Q: What surface of the target does the binder cover?

A: It covers a patch of helices and neighbouring loops on a bacterial nicotinamidase-related amidase. The patch is rich in arginines, with a few acidic and uncharged residues among them. Every structure and binding effect discussed here comes from computation, not measurement.

Q: The target sequence is: MPAVGAAVLAIDLINPFDFPGAAPLLRETRRVLPNMRRVLRRARTAGVPVIYCNDNFGQWRSDFRSNVDLCAGEGAVGATLVREIVPSPLDYFVLKPKHSAFFETPLRILLNQLGVKRVALIGIAADSCVLNTALDAHIREYEVAVVRDAVASATSARTRRALDLLRTDRPIRVVATRAALRWLGA

The starting minibinder, 87 residues long, is: MKEIMKEYNIEEIVEFLAEIKEKDPDKLSEELENASSDEDVEDILLEYYVEAASVISEKQDNGEKISEDIINKLSEDAKKILDVDLF

Predicted starting complex, target first:
């Protein structure tokens, strides 16, 4: 068994970017994309599990692979971005119906089976699904880090406000990519 | 010696990034001097370039006009040095 059980939770990275207000989010996500890619690559190389926690977008008959193909497909608005952060064959996935990756999903069961006690969050949106997942992980007594330069919201101000809230009155780490990777053992 | 530090004018990069972030350049200079490999230099620079882009985005969201020359130089430097697209 590894001495420290850690995982990366990649929140809503497989995204169609086709809803009202998506353009600002896509732009902000592109800015942090290099760090998202760095975290994913380093985690995989170090044997740290990567778990894609992705909204099903109300498509209860769909599956995660179909969603990846659609969002990375020719003509999809964000395809060039999504293609740069598609899952590796050894990555895990969890489809979520709501904001938090823990809400009504098997994520906690998966994390227990993997022996995970530490989770680092990357993804979108920092003030929505990332925020809710971080709080749920904290309540469930995981050690939590949010990678501040690998999360995005529709504006940088919204990201800053979400990160400020997470720093307040609780031991959720808000750290940059380099510190997060050291914390993960990657 | 790190090849990136030989190929590029590190002092100019440090001053440029520090000006955008309105922060003391000495910390970045020290981190780069203490870096042990090109990969370490790339990691440090990537962090600083992404932070600089975030500062610009926040200023634009607050209604501040940012010189196109600054945006272009950030974009060109990141592409040239790190092979990344910031904007």
């Amino acid at each position: 068994m590894p001495a420290v059980g850690a995982a990366v939770l990649a929140i809503d990275l497989i995204n169609p970017f086709d809803f009202p207000g998506a353009a600002p989010l896509l732009r902000e996500t592109r800015r942090v994309l290099p760090n998202m890619r760095r975290v994913l690559r380093r985690a995989r190389t170090a044997g740290v599990p990567v778990i894609y926690c992705n909204d099903n977008f109300g498509q209860w008959r769909s599956d995660f692979r179909s969603n990846v193909d659609l969002c990375a497909g020719e003509g999809a608005v964000g395809a060039t971005l999504v293609r740069e952060i598609v899952p590796s064959p050894l990555d895990y996935f969890v489809l979520k119906p709501k904001h938090s990756a823990f809400f009504e999903t098997p994520l906690r069961i998966l994390l227990n089976q993997l022996g995970v006690k530490r989770v680092a969050l990357i993804g979108i949106a920092a003030d929505s699904c990332v925020l809710n997942t971080a709080l749920d992980a904290h309540i469930r007594e995981y050690e939590v880090a949010v990678v501040r330069d690998a999360v995005a919201s529709a504006t940088s101000a919204r990201t800053r406000r979400a990160l400020d809230l997470l720093r307040t009155d609780r031991p959720i780490r808000v750290v940059a990519t380099r510190a997060a990777l050291r914390w993960l053992g990657a | 010696m790190k090849e990136i530090m030989k190929e590029y004018n590190i002092e100019e990069i440090v001053e440029f990034l520090a000006e955008i972030k309105e922060k003391d350049p000495d910390k970045l200079s020290e981190e780069l001097e203490n870096a042990s490999s090109d990969e370490d230099v790339e990691d440090i620079l990537l962090e600083y370039y992404v932070e600089a882009a975030s500062v610009i985005s926040e200023k634009q969201d607050n209604g501040e006009k940012i010189s196109e020359d600054i945006i272009n130089k950030l974009s060109e430097d990141a592409k040239k040095i790190l092979d990344v697209d910031l904007f």

How do they meet?

A: Mostly through the binder's helix 4. Its Asp43 forms salt bridges with the target's Arg38 and Arg42, Glu47 with Arg178, Glu51 with Arg148, and Glu58 with Arg160. The binder's Leu46 and Val84 rest against the target's Pro34. Each variant is compared with the template, meaning the best design so far, and mutations are always in the binder.

Q: What does V84I do, in the loop at the binder's C-terminal end?

A: It is predicted to weaken binding greatly. Val84 lies against the target's Pro34, whereas the variant has no reliable docked position. Isoleucine adds just a methylene group, which may be too much for that spot. The template keeps valine.

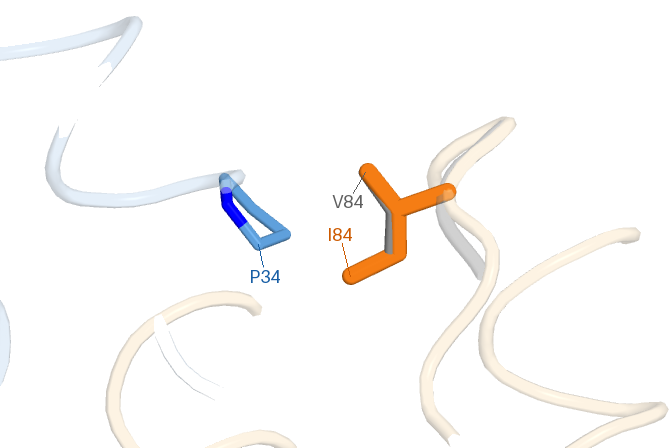
V84I laid onto the template's pose near the target's Pro34, with the old side chain gray, the new one orange and target residues blue. The close-ups each come from a single predicted structure, whose polar contacts are dashed; only those that persist from model to model count as bonds in the text.

Q: And S54N, on helix 4?

A: This mutation is also predicted to weaken binding sharply. Ser54 only grazes the target's Arg31, and with the longer asparagine the complex cannot be modelled with confidence. So marginal a contact does not explain the loss. Serine stays.

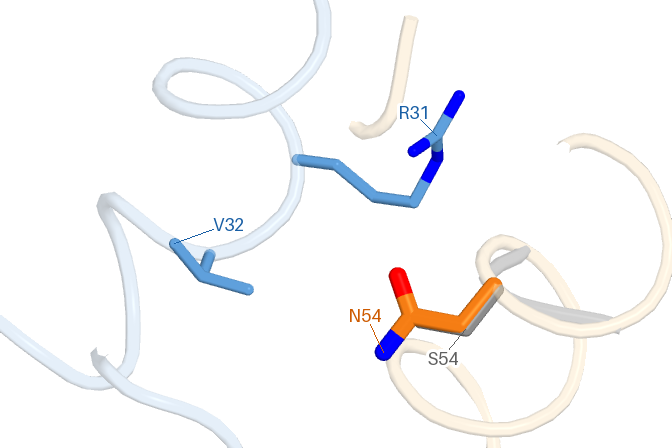
S54N superimposed on the template's pose, with the target's Arg31 and Val32.

Q: What about V50T, a turn earlier on that helix?

A: V50T is predicted to strengthen binding. Val50 only brushes the target's Arg31 and Asn35, while Thr50 makes a hydrogen bond to Asn35. Threonine has nearly the shape of valine but trades a methyl for a hydroxyl, which likely suits the polar amide facing it. The binder's Leu46 also gains packing against Asn35 and Arg38. This variant becomes the template.

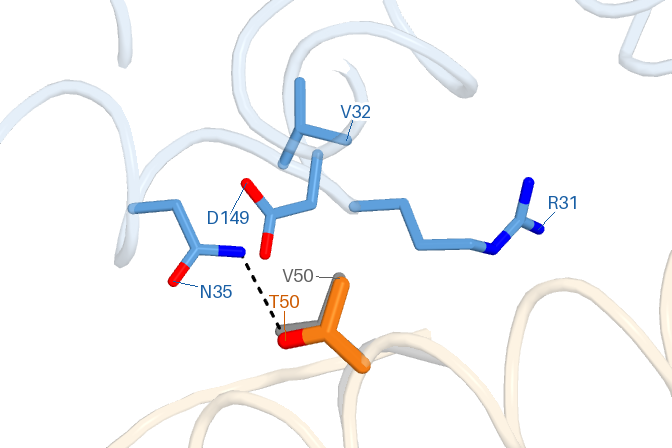
V50T among the target's Arg31, Val32, Asn35 and Asp149.

Q: How does V84I fare with Thr50 present?

A: It is predicted to weaken binding, though less severely than before. This time Ile84 sits against the target's Pro34, as valine does, so no lost contact accounts for the result. The two backgrounds together suggest that the smaller side chain fits better, and Val84 remains.

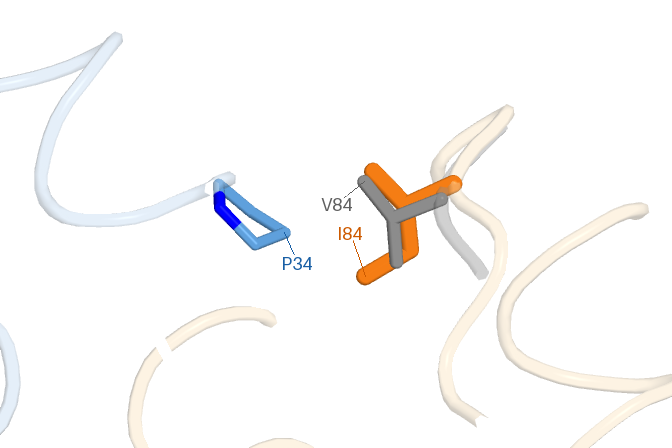
V84I next to the target's Pro34.

Q: What happens with D43A and S54I together, both on helix 4?

A: The pair is predicted to weaken binding a great deal, and no dependable pose emerges. In the template, Asp43 forms salt bridges with the target's Arg38 and Arg42 and leans on Arg178, while Ser54 has no lasting contact. Alanine cannot supply that negative charge, a plausible cause, but the isoleucine may contribute too. Neither is kept.

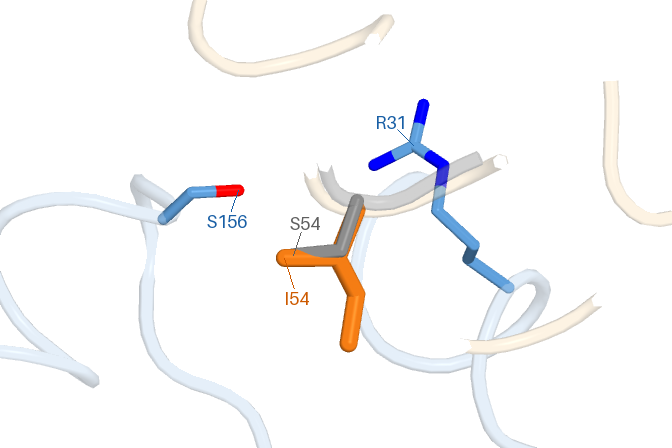
S54I placed on the template's pose, with the target's Arg31 and Ser156.

Q: What does L46A do, on the same helix?

A: A large weakening of binding is predicted. Leu46 nestles against the target's Pro34, Asn35 and Arg38, and with alanine the binder's placement becomes uncertain. A proline ring and the carbon stem of an arginine offer nonpolar surface, which a lone methyl probably cannot cover. The template is unchanged.

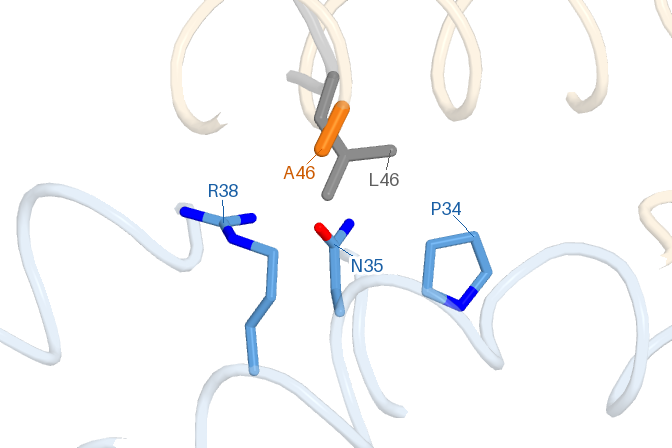
L46A with the target's Pro34, Asn35 and Arg38.

Q: And E58Q, farther along helix 4?

A: It is predicted to weaken binding substantially. Glu58 rests on the target's Ser156 and forms a salt bridge with Arg160, but the variant gives no trustworthy pose. Glutamine has almost the same size and shape without the charge, so the charge is probably what matters. Glu58 stays.

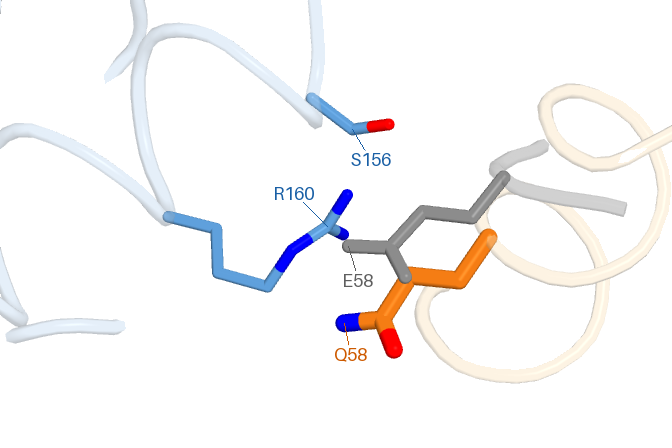
E58Q beside the target's Ser156 and Arg160.

Q: What about E42R, near the start of helix 4?

A: This too is predicted to weaken binding greatly. The template's Glu42 pairs with the target's Arg38. Arginine would put one positive charge beside another, and that repulsion may be why the variant finds no convincing position. It is set aside.

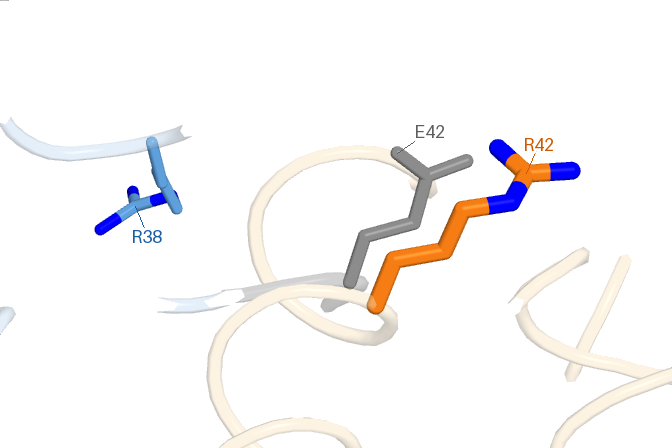
E42R near the target's Arg38.

Q: How does an aromatic residue fare at position 58, with E58Y?

A: Tyrosine is predicted to weaken binding by a wide margin, leaving the docking unresolved. Its ring could in principle stack against the target's Arg160, but it cannot form glutamate's salt bridge. Since glutamine also lacks the charge, both results point to a need for an acid here, and the template retains one.

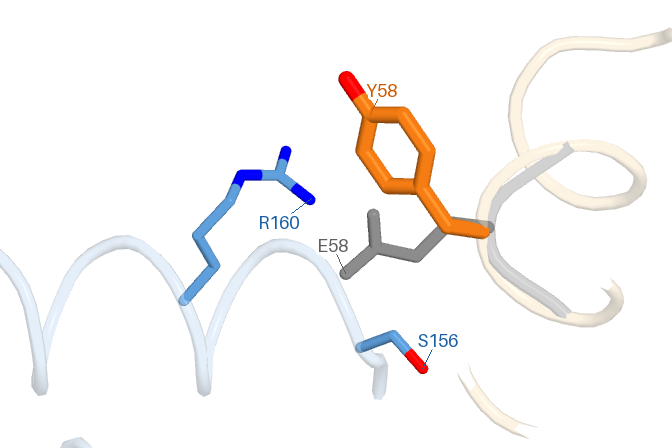
E58Y overlaid on the template's pose, with the target's Ser156 and Arg160.

Q: What does L46R do?

A: The mutation is predicted to weaken binding severely. Leucine's fit against the target's Pro34, Asn35 and Arg38 gives way to a complex too uncertain to read. Arginine is long enough to reach them, but brings positive charge close to Arg38. Taken with alanine, this suggests the position needs bulk that is also nonpolar. Leu46 is retained.

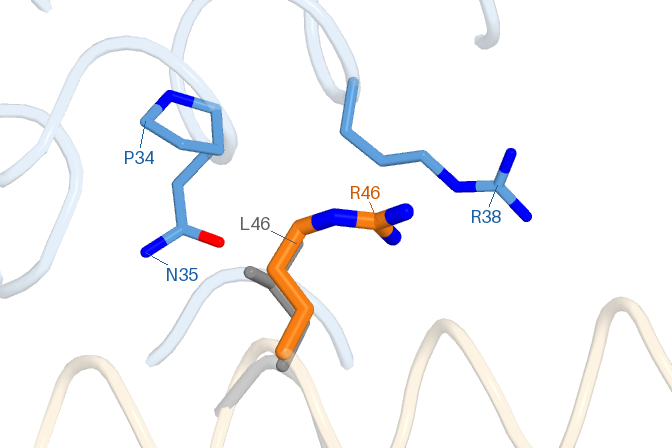
L46R facing the target's Pro34, Asn35 and Arg38.

Q: And E47D combined with S54G, both in helix 4?

A: Together they are predicted to weaken binding greatly, with no secure pose. Glu47 forms a salt bridge with the target's Arg178 and lies against Ala176, despite the like charge of Asp149 nearby. Aspartate keeps the charge but may fall short of the arginine. Ser54 has no stable contact to lose, though glycine could loosen the helix. The effects cannot be separated, and both mutations are dropped.

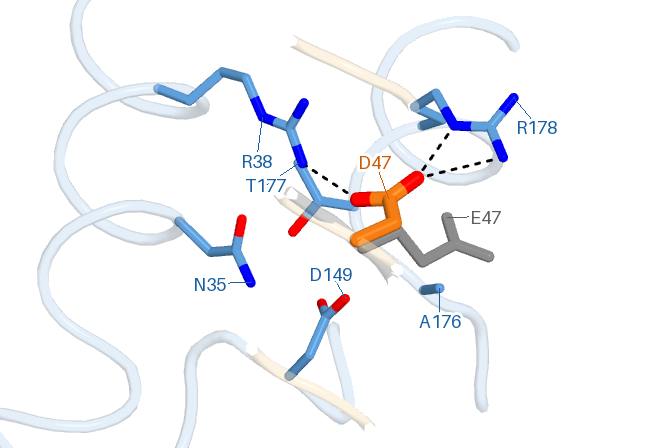
E47D with the target's Asn35, Arg38, Asp149, Ala176, Thr177 and Arg178.

Q: What about E47W alone?

A: Again the mutation is predicted to weaken binding heavily, and the binder cannot be placed reliably. Tryptophan removes the like-charge encounter with the target's Asp149, but also gives up the salt bridge to Arg178 and adds a bulky ring. A flexible acid of glutamate's length seems the better fit, so Glu47 stays.

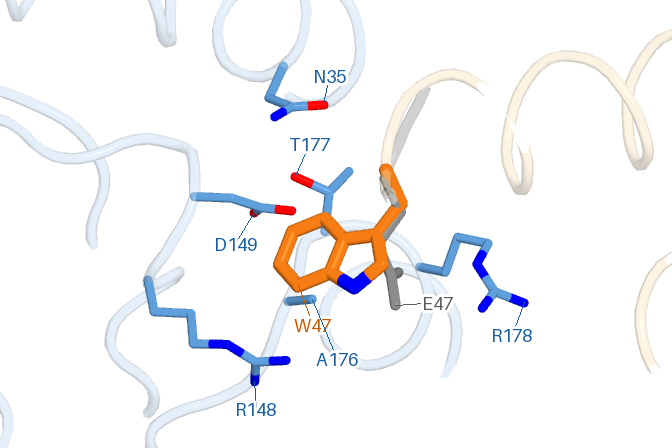
E47W set onto the template's pose among the target's Asn35, Arg148, Asp149, Ala176, Thr177 and Arg178.

Q: What does L74I do, in helix 5?

A: It is predicted to strengthen binding. Neither leucine nor isoleucine makes sustained contact with the target here. Elsewhere, the binder's Leu86 gains a backbone hydrogen bond to the target's Arg31, while its Glu39 loses a salt bridge to Arg42. The different branching may adjust the binder's own packing, but the contacts give no direct explanation. Ile74 joins Thr50 in the template.

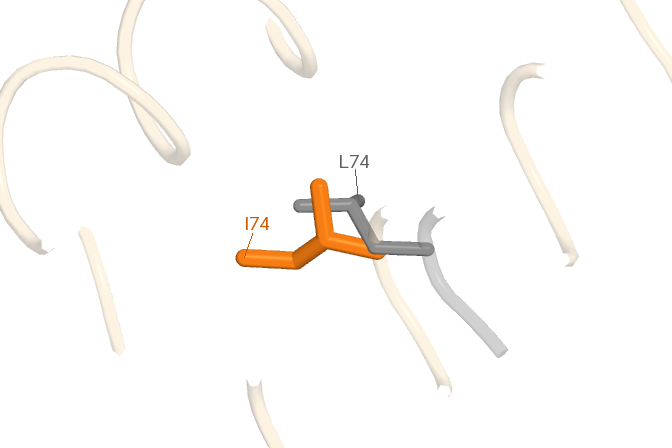
L74I, with no target residue close enough to be drawn.

Q: And S54M on helix 4 together with L86F in the terminal loop?

A: The combination is predicted to strengthen binding. Ser54 just skims the target's Arg31 and Ser156, whereas Met54 packs against Asp149. Phe86 keeps leucine's backbone hydrogen bond to Arg31 and adds packing on Arg31 and Pro34. Flexible methionine may fill a gap, and an aromatic ring is a good partner for arginine and proline, but neither mutation can be credited alone.

Other binder residues respond as well. Phe87 settles against Arg31, Asp61 gains a hydrogen bond to Ser156, and Glu39 recovers its salt bridge to Arg42, although Asp43 stops packing on Arg38. Both mutations enter the template.

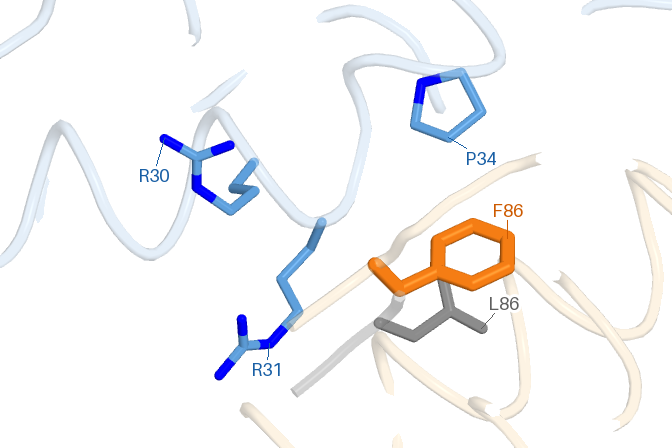
L86F with the target's Arg30, Arg31 and Pro34.

Q: What happens with Y48M and M54Y, both on helix 4?

A: They are predicted to weaken binding considerably. Tyr48 lightly touches the target's Arg178, and Met48 makes no consistent contact. Tyr54 trades methionine's packing on Asp149 for packing on Ser156 and a hydrogen bond to Arg160.

The binder's Asp40 gains a salt bridge to Arg178, and Ser57 packs on Arg31. However, Glu47 moves away from Asp149 and loses its own bridge to Arg178, and Asp61 loses its hydrogen bond to the backbone of Ser156. The helix may be shifting at a cost that the new contacts do not repay, with either mutation responsible. The template keeps Tyr48 and Met54.

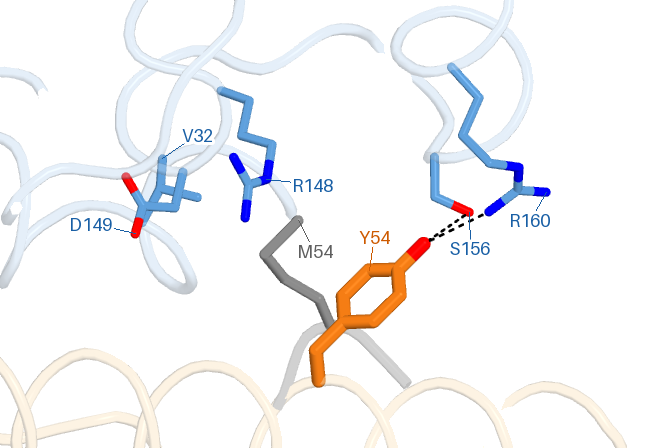
M54Y among the target's Val32, Arg148, Asp149, Ser156 and Arg160.

Q: And L46A paired with D61E, along that same helix?

A: This variant is predicted to weaken binding greatly. Ala46 still meets the target's Arg38 but loses leucine's contact with Pro34 and Asn35. Glu61 preserves aspartate's hydrogen bonds to Ser156 and adds packing on Thr155 and Ser156, while remaining near the like-charged Glu28. The binder's Thr50 gains contact with Val32 and its Glu39 pairs with Arg41, but its Glu51 comes close to the acidic Asp149.

L46A alone is already predicted to be very costly on an earlier template, making it the likelier cause. The effect of D61E by itself is unknown, and neither is carried forward.

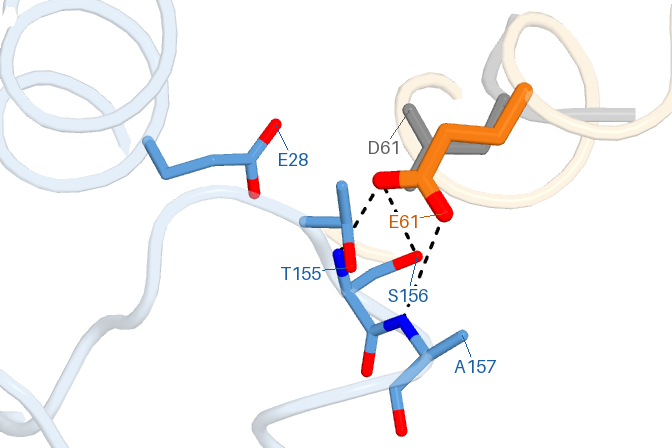
D61E with the target's Glu28, Thr155, Ser156 and Ala157.

Q: Which design comes out best overall?

A: The one carrying V50T, S54M, L74I and L86F. It is predicted to bind far more strongly than the starting design, with a confidently modelled interface.

Its sequence is: MKEIMKEYNIEEIVEFLAEIKEKDPDKLSEELENASSDEDVEDILLEYYTEAAMVISEKQDNGEKISEDIINKISEDAKKILDVDFF

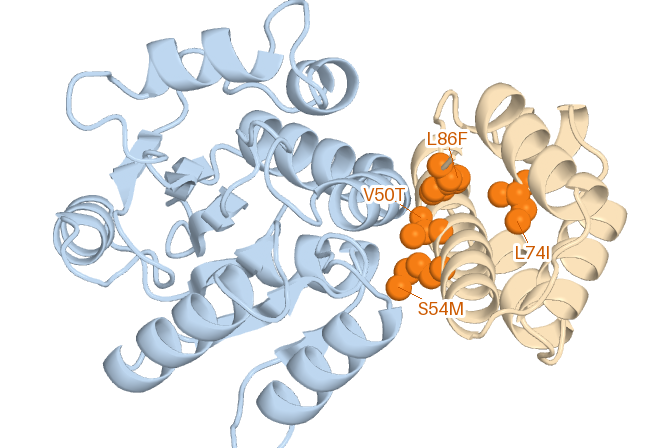
The whole final complex, with the target pale blue, the binder pale orange and the side chains that differ from the start as orange spheres.

Q: What does this target want from a binder?

A: The predictions favor a helix that presents acids to the target's arginines: Glu42 and Asp43 toward Arg38, Glu47 toward Arg178, and Glu58 toward Arg160. Single mutations support positions 42, 47 and 58, while the case for Asp43 rests on its contacts and a double mutation.

Between the charges, they favor a sizeable nonpolar leucine at 46 against the target's Pro34, and a small hydroxyl-bearing threonine at 50 for its Asn35. The binder's tail does best with compact Val84 beside Pro34. Met54 against Asp149 and Phe86 against Arg31 and Pro34 are favored as a pair, and Ile74 appears to help indirectly.

They argue against removing or reversing those negative charges, shrinking or charging position 46, and placing isoleucine at 84 or asparagine at 54.